Q: The target is flagellar protein FlgN from Planctomycetota.

Target sequence: MNIWFDELIETFDRLLATYRELLETAKIKYHCLVSGHIAELEMLIYREKNQVEIAQLLEEKRQNIVNHYCQFYDIQEKNITVTSLISKIDNICREKICSCLDNLKHVIKELQEINQTNMTLIHYSLEITEDVMKIFCPSAYQYPVYQHTGKKQDNKFPKIFIDTEM

Starting minibinder: MKKEDLSRIMLILELRKAELKPKQILARRADDDDGDDPDFKKIKKEIQENRKEIEKVKKKIRKLEKK

Predicted structure:
Amino acid sequence: MNIWFDELIETFDRLLATYRELLETAKIKYHCLVSGHIAELEMLIYREKNQVEIAQLLEEKRQNIVNHYCQFYDIQEKNITVTSLISKIDNICREKICSCLDNLKHVIKELQEINQTNMTLIHYSLEITEDVMKIFCPSAYQYPVYQHTGKKQDNKFPKIFIDTEM
Amino acid sequence: MKKEDLSRIMLILELRKAELKPKQILARRADDDDGDDPDFKKIKKEIQENRKEIEKVKKKIRKLEKK
Repeated sequence: MNIWFDELIETFDRLLATYRELLETAKIKYHCLVSGHIAELEMLIYREKNQVEIAQLLEEKRQNIVNHYCQFYDIQEKNITVTSLISKIDNICREKICSCLDNLKHVIKELQEINQTNMTLIHYSLEITEDVMKIFCPSAYQYPVYQHTGKKQDNKFPKIFIDTEM
Repeated sequence: MKKEDLSRIMLILELRKAELKPKQILARRADDDDGDDPDFKKIKKEIQENRKEIEKVKKKIRKLEKK
């Protein structure tokens, strides 16, 4: 009876669905960042937060399933991966898990790429907001902002996101 | 400073936080030791610093609302 394999496959299917949802959210966020759709960006923050929480729980569940298998069969290897475990099981279960892992790798790579693009756009949005603040509110440029890291930050306060559509 | 200006900064900081969270999950997902992954530690530190900036802006908004 392969109860833990069935649970592992189910967990991978849910992870794949969740990461695909994250990818779709990230693509919508990209368009909203470029277009300056503020209200939609606010909604996407909450949607993505929920998706991230689900992904975290599923990754913890996956790791617990692997750990329980290792405890039950007295496997003492450090950092054991699903890939190394499935080399020891029957071919049908291995093929399903390998397919899940391949699909997950593809989605994760796409997610990493769009996440990097979105981070760059957000970084530029912060820089643009600071530059516009210097132009429209010169007195605010003179007010120092101190970081908790002990570094003195020169006259950046406050920071504003500005977009032509806003 | 207007409340709308501070709210705009809050949105940008929340967007940055929202981008850092998936990045942290993906960095931890590999079989690497979390203690030896410099990207994971860097991202965690960035999230903490971003959270502190959010709290500063929240305090300023609360002051404006008390007027």

All structures and binding outcomes here are computed predictions, not measurements.

What happens when the binder takes R8F and E19S?

A: The modelled interface improves, and this candidate becomes the incumbent. Both changes lie in the binder's first helix. Glu19 forms a salt bridge with target Lys29 but sits near the like-charged Glu48. Ser19 hydrogen-bonds to Lys29 and still contacts Asn115 and Met119, plausibly without that repulsion. At position 8, arginine against target Phe161 gives way to phenylalanine against Thr129. Either change could be responsible.

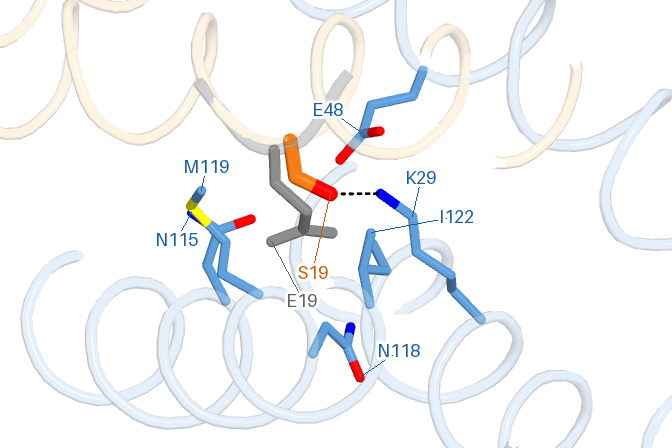
E19S near target Lys29, Glu48, Asn115 and Met119, with the old side chain gray, the new one orange and target residues blue. Only one of the repeated predictions is pictured each time, with dashes for its possible hydrogen bonds; only those that persist from model to model count as bonds in the text.

Q: What about L11F, L13R and I25A in the same helix?

A: The modelled interface deteriorates sharply, leaving no reliable binding position. In the incumbent, Leu11 rests on target Glu42, Leu13 grazes Leu126, and Ile25 lies against Tyr19, Val52 and Gln56. Added bulk, a new charge or lost nonpolar surface could each matter.

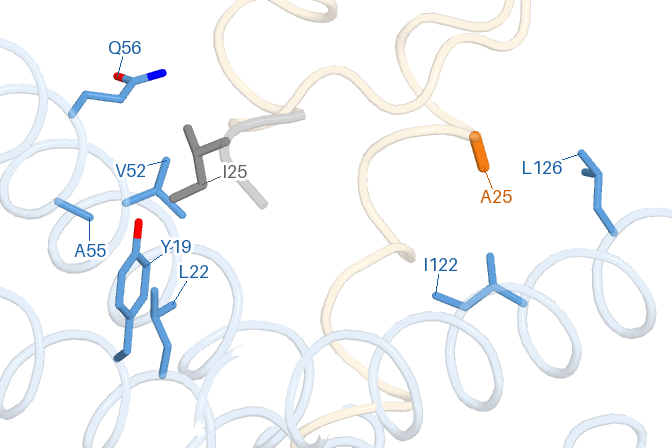
I25A overlaid on the incumbent's pose, near target Tyr19, Val52 and Gln56.

Q: How do L13G and L26M fare?

A: They bring a large deterioration, and the model cannot place the binder with confidence. Leu26 normally nestles among target Tyr19, Ile108, Leu111 and Gln112, and methionine keeps its nonpolar character. Leu13 has little target contact to lose, but glycine tends to destabilize helices. Neither change is isolated.

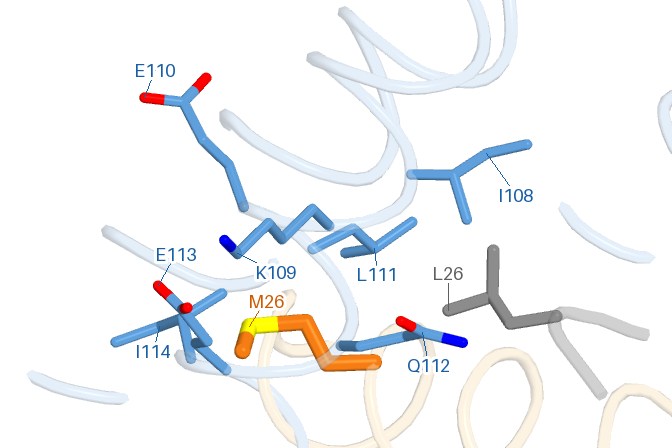
L26M overlaid on the incumbent's pose, near target Ile108, Leu111 and Gln112.

Q: And I12L with D33E and D36E?

A: This set improves the modelled interface and is carried forward, with the binder shifting position. Leu12 keeps isoleucine's contacts with target Ser125 and Leu126 but leaves Ile122. Further along the first helix, Asp33 against target Asn79 becomes Glu33 brushing Thr81, while loop position 36 has no stable partner either way. The contacts offer no clear explanation, though leucine and glutamate generally suit helices better than the residues they replace.

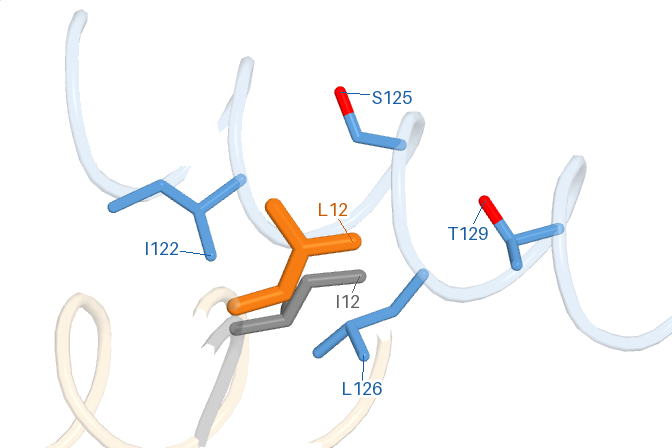
I12L beside target Ile122, Ser125, Leu126 and Thr129.

Q: What comes of F8D and I25K?

A: The modelled interface deteriorates greatly, and no dependable pose emerges. In the incumbent, Phe8 leans on target Ile38 and Ile25 on Val52. Both changes put a charge against a nonpolar partner, which probably costs hydration without offering an opposite charge in return.

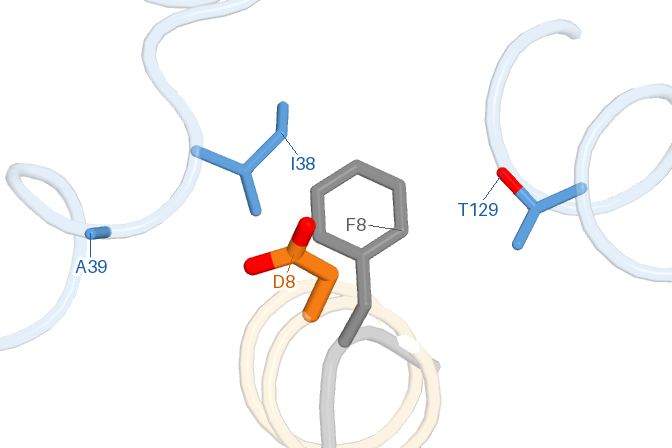
F8D with target Ile38, Ala39 and Thr129.

Q: Suppose the changes are F8E and L13V?

A: Again the deterioration is severe, with the binder's placement uncertain. Glutamate puts an acid where Phe8 meets target Ile38. Valine is shorter and less helix-friendly than Leu13, which now rests on target Leu126. Either could undermine this end of the interface.

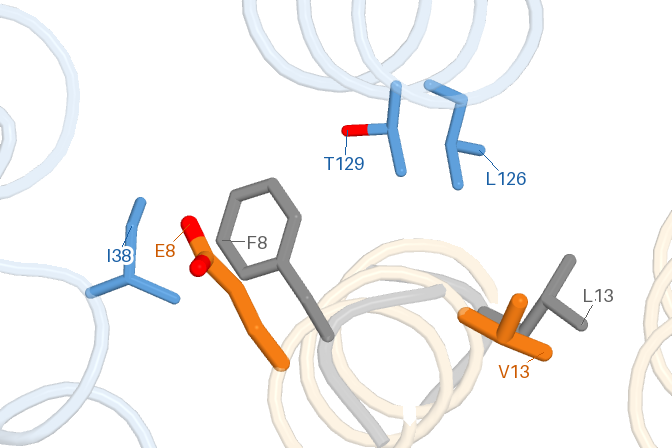
F8E and L13V near target Ile38, Leu126 and Thr129.

Q: What do L15V and R16A do?

A: The modelled interface deteriorates, so the incumbent stays. Leu15, midway along the first helix, reaches target Leu41, Ile45 and Ile122; the shorter valine loses Leu41 and meets Lys29. Arg16 lies along target Leu126, whereas alanine touches Met119. The binder shifts, gaining a hydrogen bond from its Lys23 to target Gln116, but Leu13 also leaves Leu126. Thinner nonpolar packing may outweigh the gains.

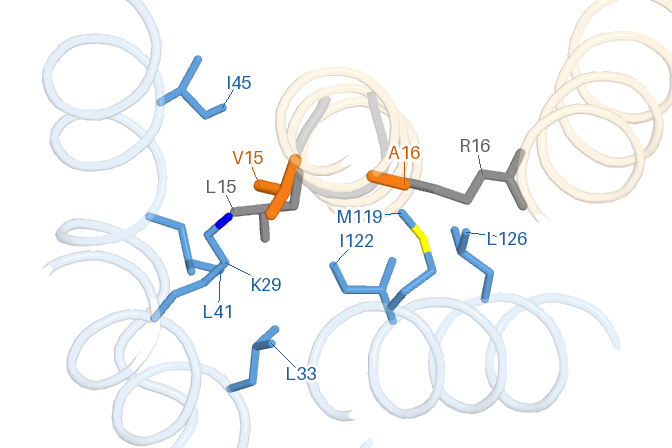
L15V and R16A among target Leu41, Ile45, Met119, Ile122 and Leu126.

Q: How about L12E with L26I?

A: A steep deterioration follows, and the prediction settles on no convincing pose. Glutamate brings a charge to where Leu12 covers target Ser125 and Leu126, a likely penalty. Isoleucine moves the branch of Leu26 closer to the backbone, which may also alter its fit beside target Ile108 and Leu111.

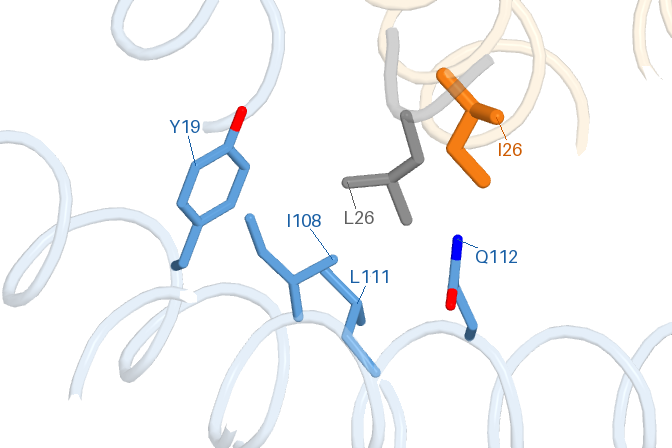
L26I overlaid on the incumbent's pose, near target Tyr19, Ile108, Leu111 and Gln112.

Q: What is the result of M1F and K23Q?

A: The modelled interface deteriorates heavily. Met1, at the binder's tip, touches target Met133 and Ala140, but phenylalanine finds no lasting partner. In the first helix, Lys23 lies against target Met119, while glutamine meets Asn115 instead. The binder moves and Leu13 loses target Leu126; a new salt bridge from binder Asp39 to target Lys109 evidently does not compensate.

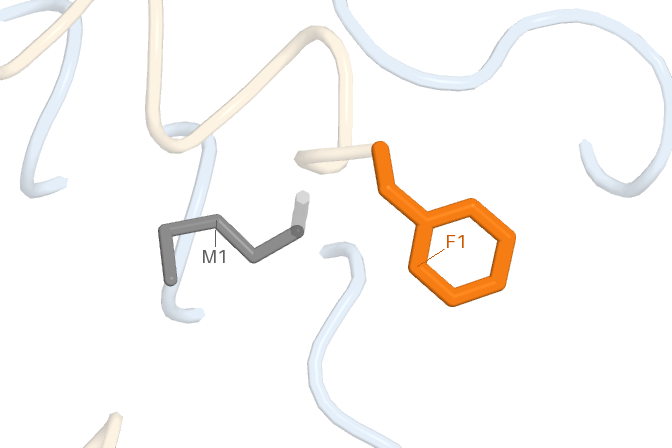
M1F with the old binder overlaid on the new pose, and no target residue near enough to draw.

Q: And K2E together with R29F?

A: The modelled interface improves greatly, making this the incumbent. Arg29, late in the first helix, has a salt bridge to target Glu59 but sits near the positive Arg62. Phe29 gives up both and packs against target Leu101, Leu104 and Ile108, a nonpolar patch well suited to a ring. Glu2 only skims target Met133, where lysine had no regular contact. As the pose shifts, binder Leu6 gains Met133 and Ile9 gains Leu126. Phe29 looks the likelier cause, though it is not tested alone.

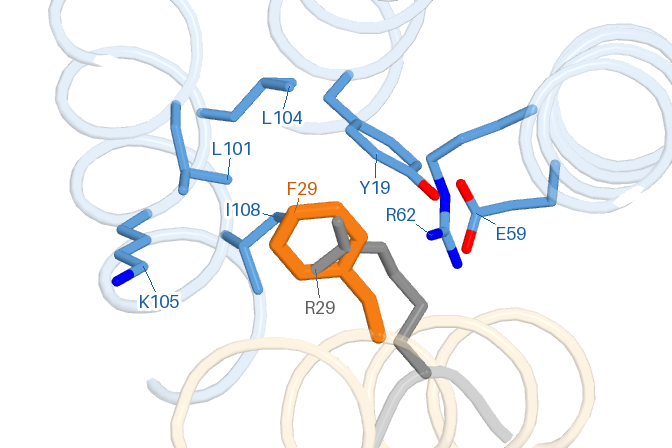
R29F among target Glu59, Arg62, Leu101, Leu104 and Ile108.

Q: Where do E4M, K23R and L26V lead?

A: To a large deterioration of the modelled interface. Position 4 stays clear of the target with either residue. Arg23 gives up lysine's contact with target Met119 and just reaches Asn115, while Val26 loses target Leu111. Binder Ser19 also loses its backbone hydrogen bond to Asn115. The damage seems to lie mid-helix, but cannot be assigned to one change.

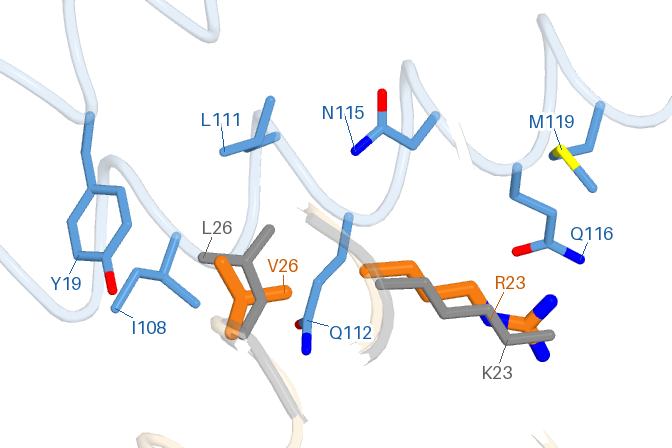
L26V and K23R near target Tyr19, Ile108, Leu111, Asn115 and Met119.

Q: What about F8Y and L15I?

A: The modelled interface deteriorates drastically, with no trustworthy pose. Tyrosine adds a hydroxyl where Phe8 meets target Ile38 and Thr129. Isoleucine reshapes Leu15, which sits among target Lys29, Leu41, Ile45 and Ile122. Like valine earlier, it branches next to the backbone, so shape may matter at 15, although the hydroxyl could equally be the problem.

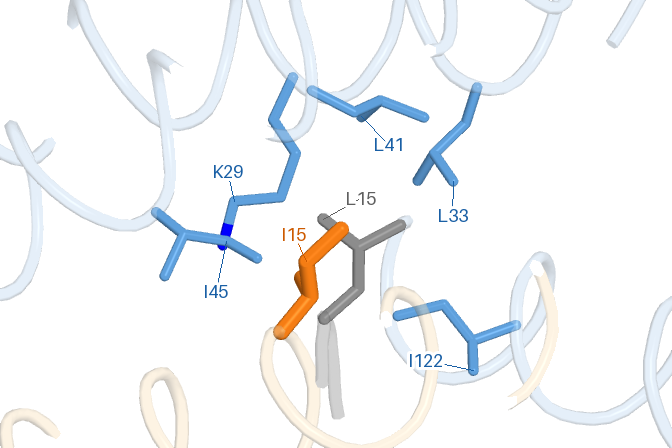
L15I amid target Lys29, Leu41, Ile45 and Ile122.

Q: How does the binder respond to A18V and P22S?

A: Its modelled interface improves, and both changes join the incumbent. Ala18 hardly reaches target Glu48, whereas valine packs against Glu48 and Lys49, presumably along their carbon stems. Pro22 rests on target Val52; serine only brushes it, Leu22 and Asn115, but restores a backbone NH within the helix, which may ease strain. Binder Leu15 also gains a backbone hydrogen bond to target Lys29. Either change may contribute.

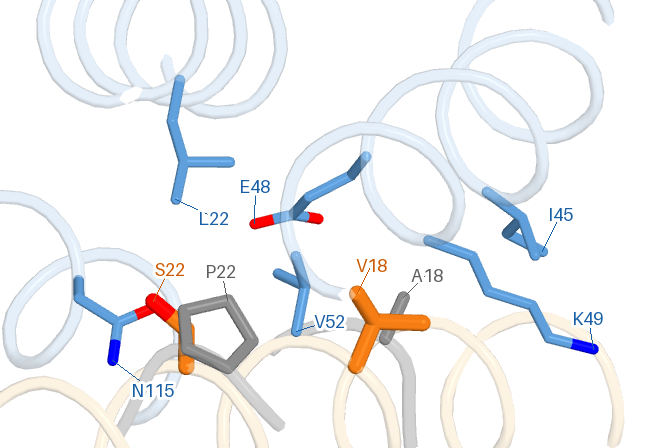
A18V and P22S facing target Leu22, Glu48, Lys49, Val52 and Asn115.

Q: What follows from L26A and D34L?

A: The modelled interface is essentially unchanged, and the incumbent stands. Ala26 keeps only faint contact with target Tyr19, Ile108, Leu111 and Gln112. Leu34 still lies against target Lys105 but forfeits aspartate's salt bridge. A new hydrogen bond from binder Ser22 to target Asn115 may offset some loss. Leu26 thus seems less essential than its contacts suggest.

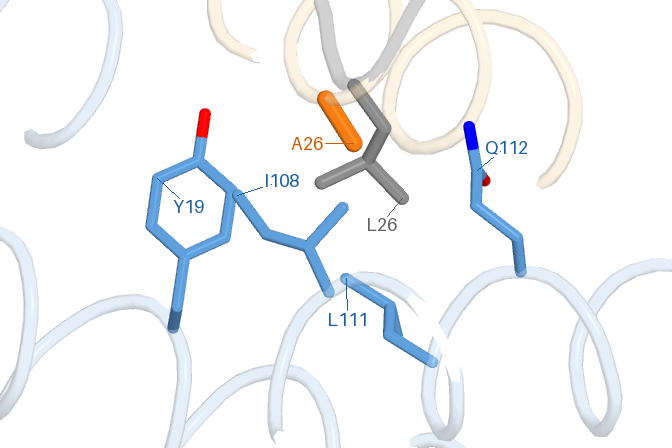
L26A opposite target Tyr19, Ile108, Leu111 and Gln112.

Q: And L11F, L13R and S22V?

A: The modelled interface deteriorates substantially. Phe11 adds target Ile45 to leucine's Ile38, Leu41 and Glu42. Arg13 keeps target Leu126 and forms a salt bridge with Glu130, and Val22 settles against Glu48, Leu111 and Asn115. Yet the binder shifts: its Ile9 leaves Leu126, and Leu15 loses the backbone bond to Lys29. The new contacts may come at the expense of the overall fit.

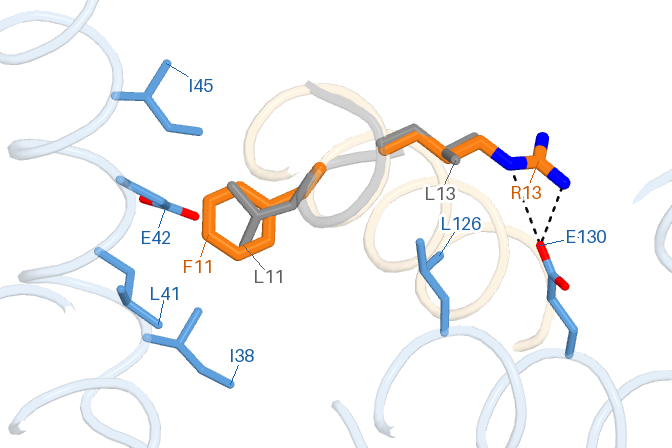
L11F and L13R near target Ile38, Leu41, Glu42, Ile45, Leu126 and Glu130.

Q: What if S22V comes with K56L?

A: The modelled interface holds about level, so neither is kept. Val22 again meets target Glu48, Leu111 and Asn115, while binder Lys21 loses Val52. In the second helix, Leu56 grazes target Pro144, where lysine had no consistent partner. Valine appears tolerated at 22, which points to L11F, L13R or both as the previous candidate's problem.

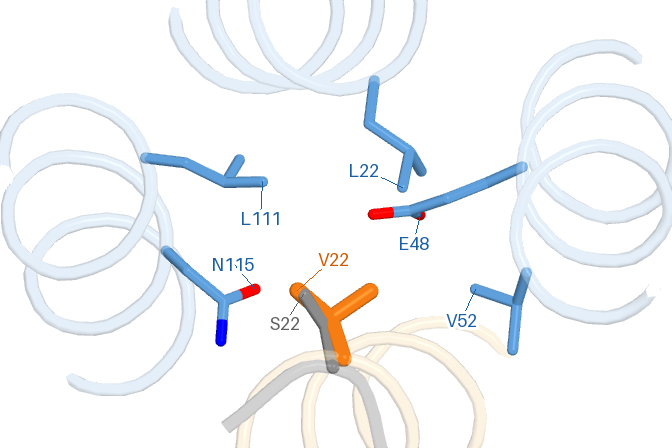
S22V among target Leu22, Glu48, Val52, Leu111 and Asn115.

Q: What do D5M and L26Q give?

A: The modelled interface stays much the same, and the incumbent remains. Met5 extends aspartate's contact with target Met133 to Thr129 and Val132. Gln26 keeps target Ile108, Leu111 and Gln112 but loses Tyr19. A gain and a loss may cancel, or both changes may matter little.

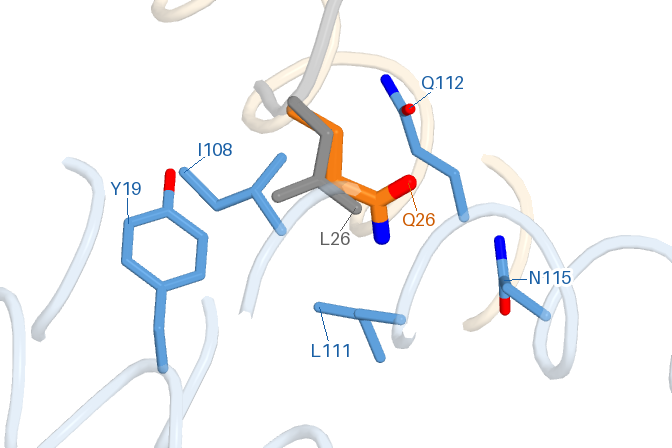
L26Q beside target Tyr19, Ile108, Leu111, Gln112 and Asn115.

Q: Which design comes out best overall?

A: The candidate that adds A18V and P22S, also carrying K2E, R8F, I12L, E19S, R29F, D33E and D36E. Its modelled interface is greatly improved over the start and confidently predicted.

Final sequence: MEKEDLSFIMLLLELRKVSLKSKQILARFADDEDGEDPDFKKIKKEIQENRKEIEKVKKKIRKLEKK

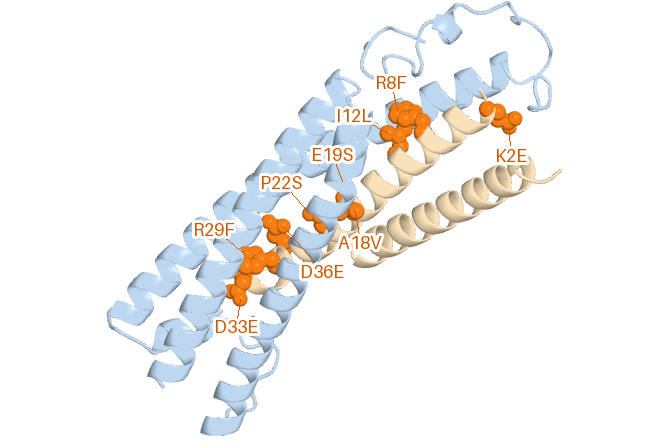
The final complex, with the target pale blue, the binder pale orange and side chains that differ from the start as orange spheres.

Q: What does this target want from a binder?

A: The predictions favor a long helix with a largely nonpolar face, though changes came in groups and single preferences are inferred. Binder Phe8, Leu11, Leu12 and Leu15 cover target Ile38, Leu41, Ile45 and Leu126, with Ile9 and Leu13 also on Leu126. Further along, Ile25 meets target Val52, and Phe29 occupies the patch of Leu101, Leu104 and Ile108.

Mid-helix, they favor valine at 18, a small hydrogen-bonding residue at 19 for target Lys29 and Asn115, serine or valine at 22, and lysine at 23 against target Met119. Acidic residues at 32 to 34 pair with target Arg62 and Lys105, although the salt bridge at 34 seems dispensable. Position 26 is ambiguous: candidates with alanine or glutamine hold level, while those with methionine, isoleucine or valine deteriorate, possibly through their accompanying changes.

The predictions argue against acids or tyrosine at 8, phenylalanine at 11, a charge at 12 or 25, valine or isoleucine at 15, and replacing Leu13 or Lys23. They favor side chains that fit the existing pose over extra contacts for their own sake.